The target is the bacterial endoribonuclease YoeB.

Target sequence: MNKIFSDVAWQHYLYWQSEDKKILKKVNELLRDIDRNGNEGLGKPEPLKNELSGYWSRRITDVHRLIYSIDNDNIYIASCRGHY

Starting nanobody, numbered sequentially rather than by an antibody scheme: EVQLVESGGGLVQPGGSLTLSCAASGSIGIILTMAWYRQAPGKKRELVAGIKFFGSTLYADSVKGRFTISRDNAKNSVYLQMNSLRAEDTAVYYCAVVTVTLTIERHWGQGTLVTVSS

A model of the two together, with the target as the first chain:
């Protein structure tokens, strides 16, 4: 699937690339798992509710989450730093 | 702090149209979703429509085909075009904005009254 980053999520990704490559590796692992398995798999996938319905969360660490949605062709990455 | 400025409410006859607007400003990271809720007297606040950062939309069944939500990410603004208004659409309409900084937070506007009456 194509990976489509928000401007903020791209800045988060670049931050991890320069500051913590272990976290970057985890983000890449989760993206590959989403590509393979959709909304099931690694990182305790959890659907968000109400007006956030259609977004999902996966755990990167105890304090960081990957917030994303998918359609047939794309993974839309809204955030990969911070916790809700 | 996030500030929301709502506008566009008013009195309209059945079958008429209105456009609601809401602009977000302040210390916002990314806006995940912008939405409109409504609350009629004596009823629970209900989700009317929402639009995600990447443009996908959702609507309550009661408004599908009549209401259209849109957003301008550059202006952090959301719009609700309301057509074919009915008496049951009478309510206070609230803008809701969900932001991501270090946390995911929902912010509410003060509400704008829409009255549909002859």

All the structures and binding effects that follow were computed, not measured.

## Design 1: positions 32 and 106

We began with two binder mutations, Leu32 to Asn and Arg106 to His. In summary, the prediction was a large setback. Leu32 had packed against YoeB's Leu52, Tyr55 and Ile67, while Arg106 had formed a salt bridge with its Glu51. The variant could not be placed reliably, perhaps because it gave up both a hydrophobic anchor and a dependable positive charge.

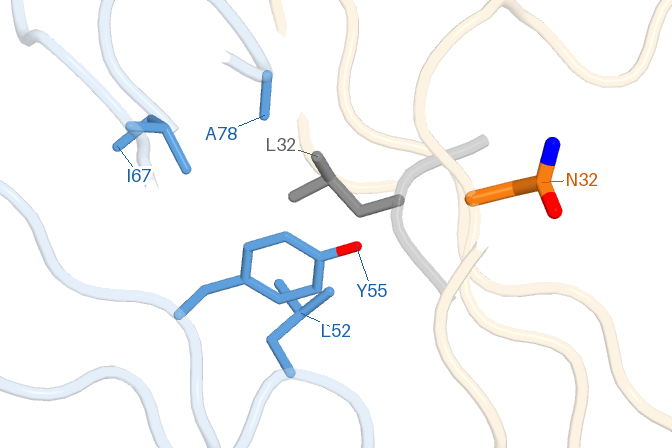
Leu32 to Asn near target Leu52, Tyr55 and Ile67, with the old side chain gray, the new one orange and target residues blue. Each close-up shows one of several predicted models, with close polar atoms joined by dashes; a bond that most other predictions lack is treated as absent in the text.

## Design 2: positions 52 and 106

The variant with Lys52 to Asn and Arg106 to Lys looked, in the model, like neither a better nor a worse binder. Lys106 preserved the salt bridge to target Glu51. Asn52 still touched target Tyr55, but lost the hydrogen bond to the backbone of Ser53. The starting sequence remained the working design.

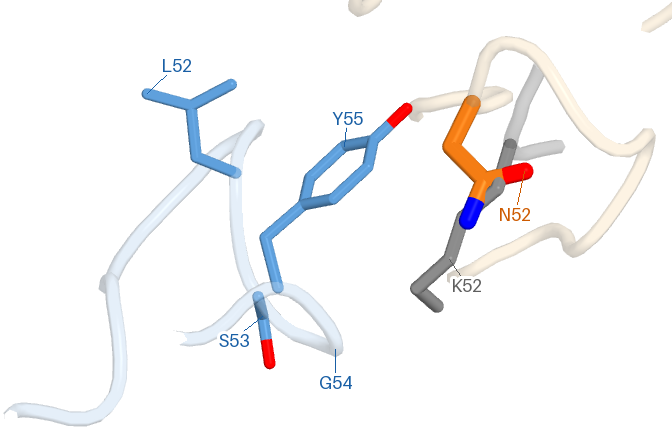
Lys52 to Asn beside target Ser53, Gly54 and Tyr55.

## Design 3: positions 29, 35 and 104

Our model suggested that Gly29 to Asn, Ala35 to Tyr and Ile104 to Arg together severely hindered recognition. No trustworthy complex emerged. Ile104 had rested on YoeB's Ile67 and Tyr84, a plausibly poor setting for a charge, and tyrosine may have crowded target Glu51 where little Ala35 had fitted.

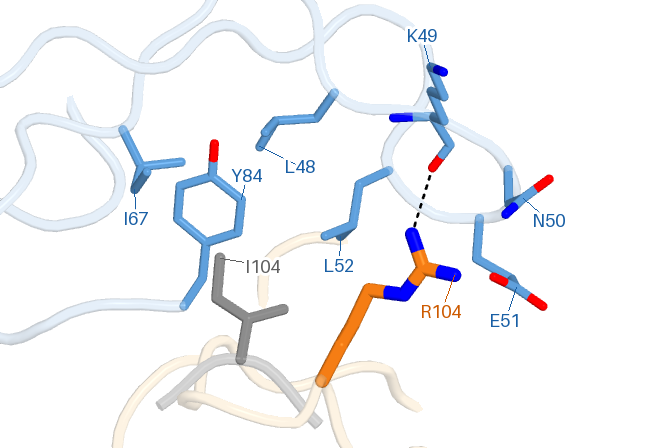
Ile104 to Arg near target Leu52, Ile67 and Tyr84.

## Design 4: positions 30 and 98

Ile30 to Tyr and Val98 to Glu, applied to this nanobody, yielded a much looser predicted binder. Ile30 had touched target Val8, and Val98 had lain against target Glu51 and Leu52. The new arrangement was uncertain, but a second carboxylate beside Glu51 would invite repulsion.

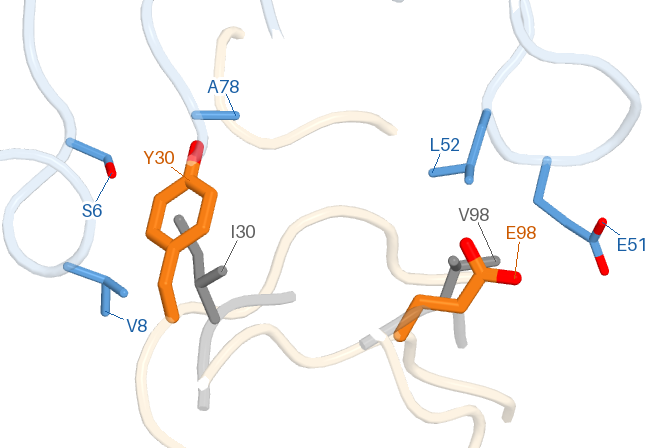
Ile30 to Tyr and Val98 to Glu, with target Val8, Glu51 and Leu52.

## Design 5: positions 53 and 54

For Phe53 to Trp and Phe54 to Tyr, the model expected binding to rise. These CDR2 neighbors redistributed their work. The larger Trp53 spread across YoeB's Ile4, Ser6, Tyr55, Tyr76 and Ala78, covering some of Phe54's former ground. Tyr54 packed against target Tyr55 and Tyr76 and hydrogen-bonded to Ser69. The broader coverage may have outweighed the hydrogen bonds lost from binder positions 33 and 53. This became the working design.

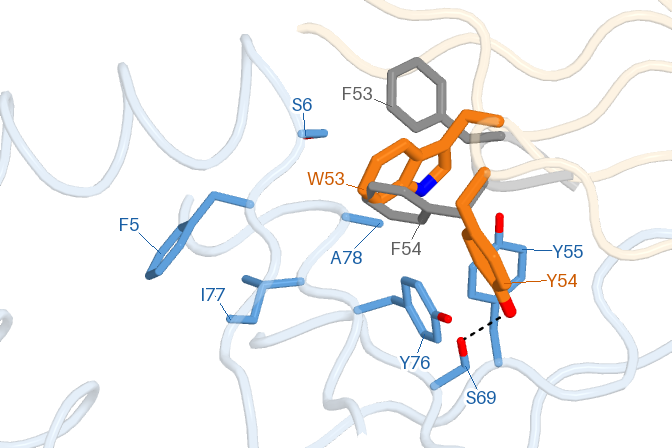
Phe53 to Trp and Phe54 to Tyr among target Ser6, Tyr55, Ser69 and Tyr76.

## Design 6: positions 53, 100 and 106

The computed verdict on Trp53 to Leu, Val100 to Ala and Arg106 to Leu was a major setback. The model found no convincing placement. Val100 had only grazed the target, so the likelier causes were losing the broad indole ring and the salt bridge to YoeB's Glu51.

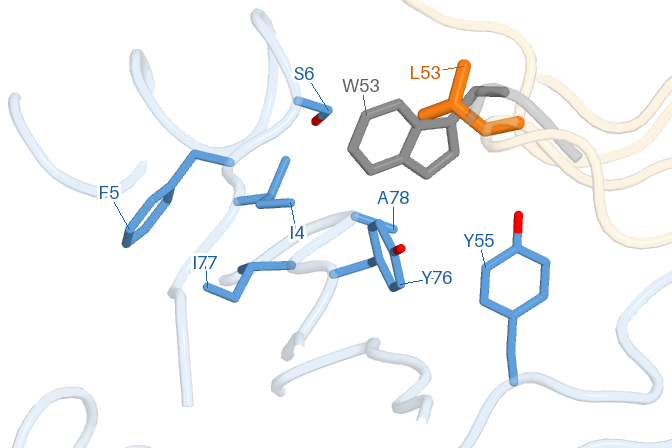
Trp53 to Leu near target Ile4, Ser6, Tyr55 and Tyr76.

## Design 7: positions 33 and 53

With Thr33 to Lys and Trp53 to Ile, the modelled variant looked like a far worse binder than the working design. Its contacts could not be trusted. Thr33 had sat against target Glu51, where lysine offered an opposite charge but may have been too long. Branched isoleucine also lacked tryptophan's flat packing face.

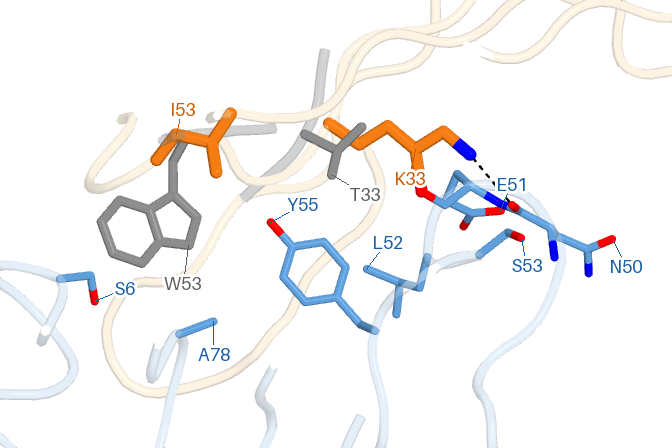
Thr33 to Lys and Trp53 to Ile, with target Ser6, Glu51 and Tyr55.

## Design 8: positions 35 and 53

Our model indicated that Ala35 to His with Trp53 to Tyr greatly impaired recognition. With no reliable structure, we could only infer why: histidine may have overfilled the space beside target Glu51, while tyrosine offered less ring surface than tryptophan.

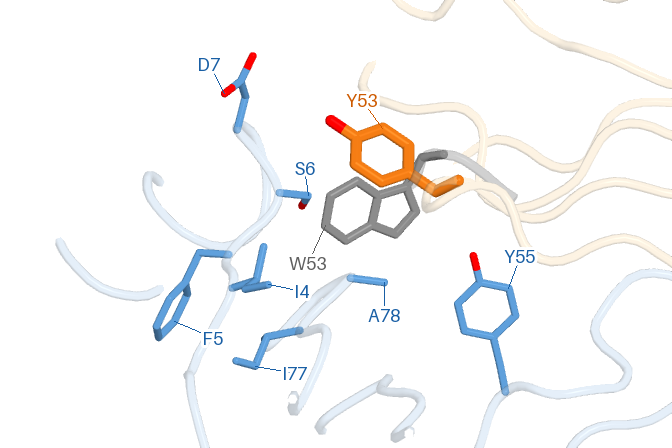
Trp53 to Tyr beside target Ile4, Ser6, Tyr55 and Ala78.

## Design 9: positions 54 and 106

Applying Tyr54 to Leu and Arg106 to Gly gave a binder predicted to be far looser. Its position on YoeB was unresolved. Leucine could not reproduce Tyr54's ring packing on target Tyr55 and Tyr76, and glycine left no side chain to pair with Glu51. Either loss could have mattered.

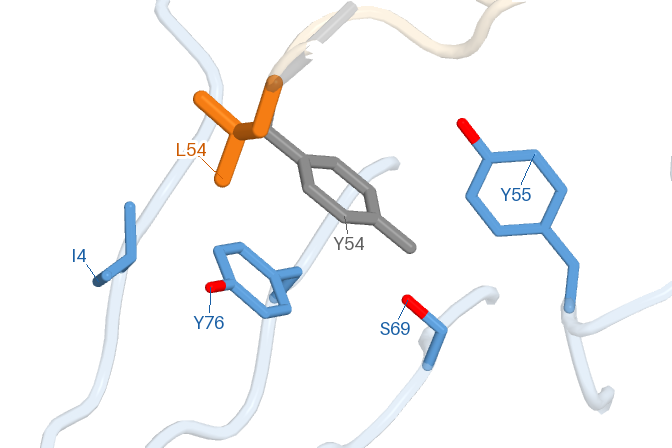
Tyr54 to Leu, overlaid on the earlier design's pose, near target Tyr55, Ser69 and Tyr76.

## Design 10: positions 53 and 54

For Trp53 to Tyr and Tyr54 to Leu, binding was expected to fall. Tyr53 merely brushed target Tyr55, and Leu54 retained only target Tyr76. The binder's Leu32 also lost its backbone hydrogen bond to Tyr55. The smaller pair apparently could not span this surface.

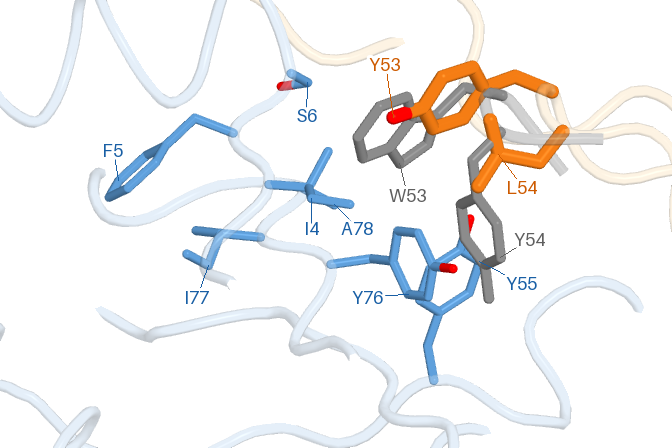
Trp53 to Tyr and Tyr54 to Leu, with target Ser6, Tyr55 and Tyr76.

## Design 11: positions 29 and 53

Gly29 to Asn with Trp53 to Met amounted to a large predicted setback. Position 29 scarcely reached target Val8 before or after. Met53, however, only skimmed target Ser6 and Tyr55, and the binder's Tyr54 lost its hold on Tyr55 and Ser69. This suggested that tryptophan both covered the target and helped position its neighbor.

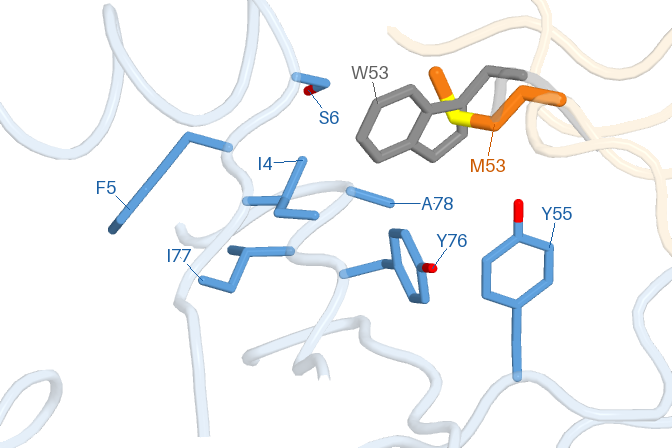
Trp53 to Met near target Ser6, Tyr55 and Tyr76.

## Design 12: positions 53, 54 and 103

The variant carrying Trp53 to Phe, Tyr54 to Phe and Thr103 to Asn looked like a worse binder in the prediction. Position 103 stayed at the fringe, near target His83. Phe53 regained its backbone hydrogen bond to target Tyr55 but packed only against Ser6, and Phe54 lacked the bond to target Ser69. The original aromatic pair again seemed the poorer fit.

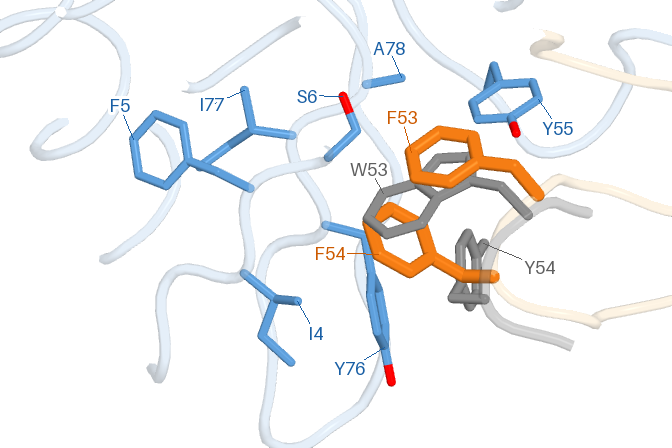
Trp53 to Phe and Tyr54 to Phe among target Ile4, Ser6, Tyr55 and Tyr76.

## Design 13: positions 52 and 58

According to our model, Lys52 to Val and Leu58 to Glu sharply hindered recognition. No dependable complex was found. Lys52 had hydrogen-bonded to the backbone of target Ser53, but design 2 had tolerated losing that bond. Valine's branched shape, or a new negative charge near target Glu51, seemed a likelier explanation.

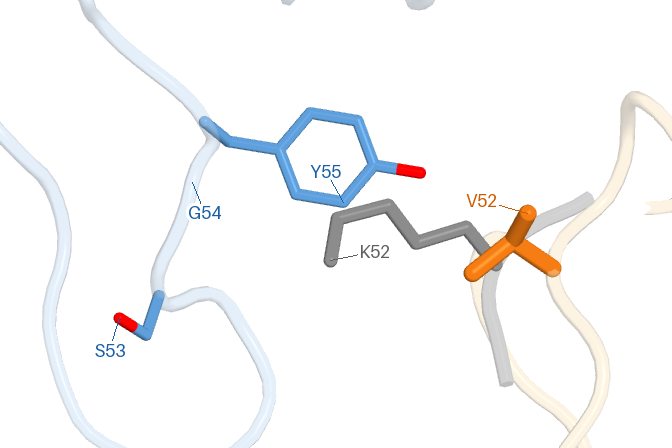
Lys52 to Val beside target Ser53, Gly54 and Tyr55.

## Design 14: positions 30 and 54

Ile30 to Leu and Tyr54 to Phe, applied together, yielded a tighter predicted binder. Leu30 kept target Ser6 and Val8 and also reached Ala78. Phe54 stayed against target Tyr55 and Tyr76, and met Ser69 through packing instead of a hydrogen bond. With Trp53 present, the hydroxyl therefore appeared dispensable. Both mutations entered the working design.

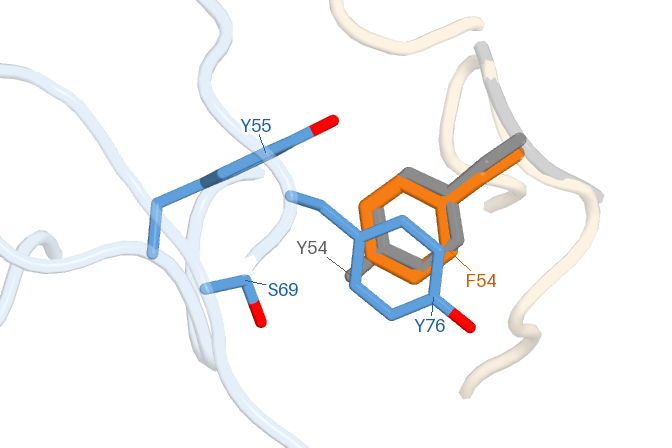
Tyr54 to Phe with target Tyr55, Ser69 and Tyr76.

## Design 15: positions 30, 102 and 104

For Leu30 to Val, Leu102 to Tyr and Ile104 to Val, the model expected binding to drop. Val30 traded target Ala78 for Asp7, and Val104 no longer reached target Ile67. Tyr102 touched YoeB's His64, Arg81 and Gly82 but lost the backbone-to-backbone hydrogen bond with His83. The new packing apparently did not repay those losses.

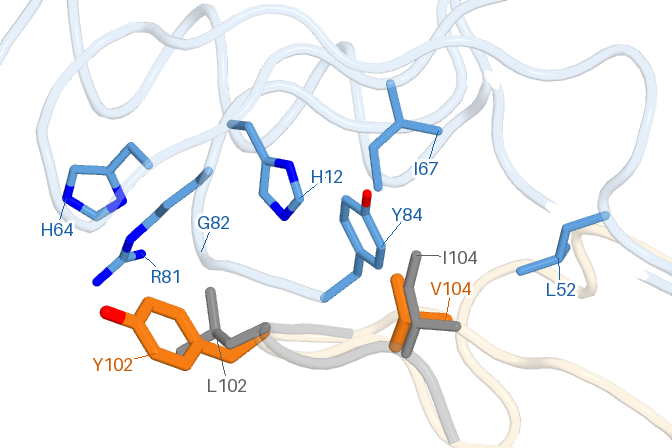
Leu102 to Tyr and Ile104 to Val near target His64, Ile67, Arg81 and Tyr84.

## Design 16: positions 29, 54 and 100

For Gly29 to Trp, Phe54 to Leu and Val100 to Ile, the prediction was, in short, a severe setback. Trp29 settled on target Val8, and Ile100 on Ala78 and Ser79. But Leu54 let go of target Tyr55 and Ser69, and the binder's Leu30 lost Ser6 and Ala78. The missing ring may have been costly, and bulky Trp29 may have displaced its neighbor.

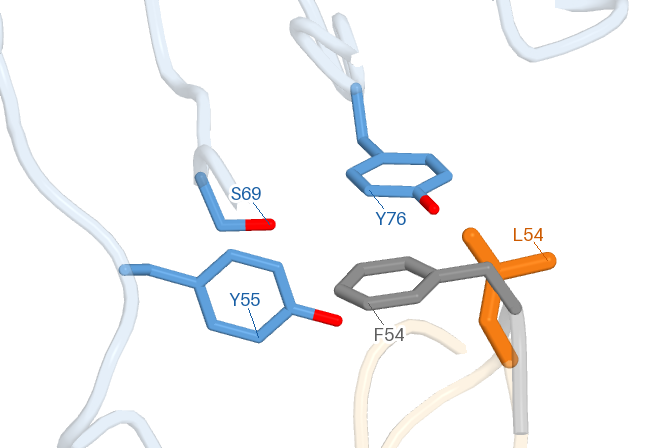
Phe54 to Leu with target Tyr55, Ser69 and Tyr76.

## Design 17: positions 30, 100 and 101

The variant with Leu30 to Phe, Val100 to Ile and Thr101 to Asp looked, computationally, like a better binder than the working design. Phe30 kept target Ser6 and Val8, though not Ala78. Ile100 packed against target Ser79, which valine had hardly reached, while Asp101 lost a backbone hydrogen bond to target His12. Elsewhere, the binder's Thr33 gained a hydrogen bond to YoeB's Tyr55, Trp53 reached its Ile4, and Leu102 its Gly82. No single mutation could be credited, and all three were kept.

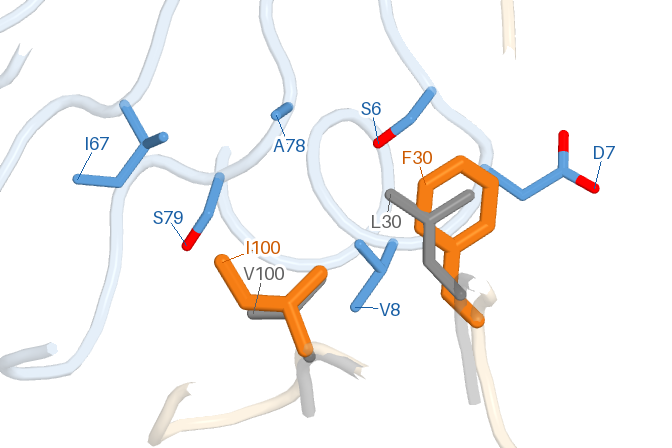
Leu30 to Phe and Val100 to Ile near target Ser6, Val8, Ala78 and Ser79.

## What YoeB asked of a binder

Design 17 was the best overall, predicted to bind far better than the start. Its net mutations were Ile30 to Phe, Phe53 to Trp, Val100 to Ile and Thr101 to Asp.

Its sequence: EVQLVESGGGLVQPGGSLTLSCAASGSIGFILTMAWYRQAPGKKRELVAGIKWFGSTLYADSVKGRFTISRDNAKNSVYLQMNSLRAEDTAVYYCAVVTIDLTIERHWGQGTLVTVSS

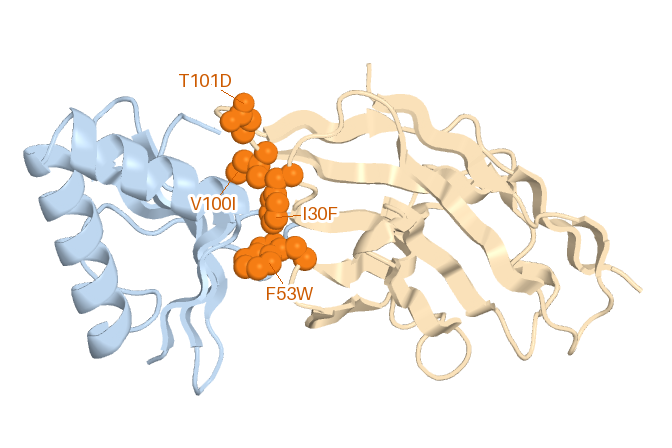
The final complex, with YoeB pale blue, the nanobody pale orange and side chains that differ from the start as orange spheres.

The predictions favored an aromatic pair over YoeB's Tyr55 and Tyr76: tryptophan at binder position 53, with phenylalanine or tyrosine at 54. Around target Glu51, they favored a positive charge at binder position 106, alongside hydrogen-bonding Tyr37 and compact Thr33, Ala35 and Val98. The binder's hydrophobic Phe30, Leu32, Ile100 and Ile104 extended the packing, while Leu102 paired its backbone with target His83.

They disfavored designs that shrank Trp53, put leucine at 54, removed the charge at 106, placed bulk or acid near target Glu51, or made positions 32 or 104 polar. Because every design combined mutations, each of these preferences remained an inference.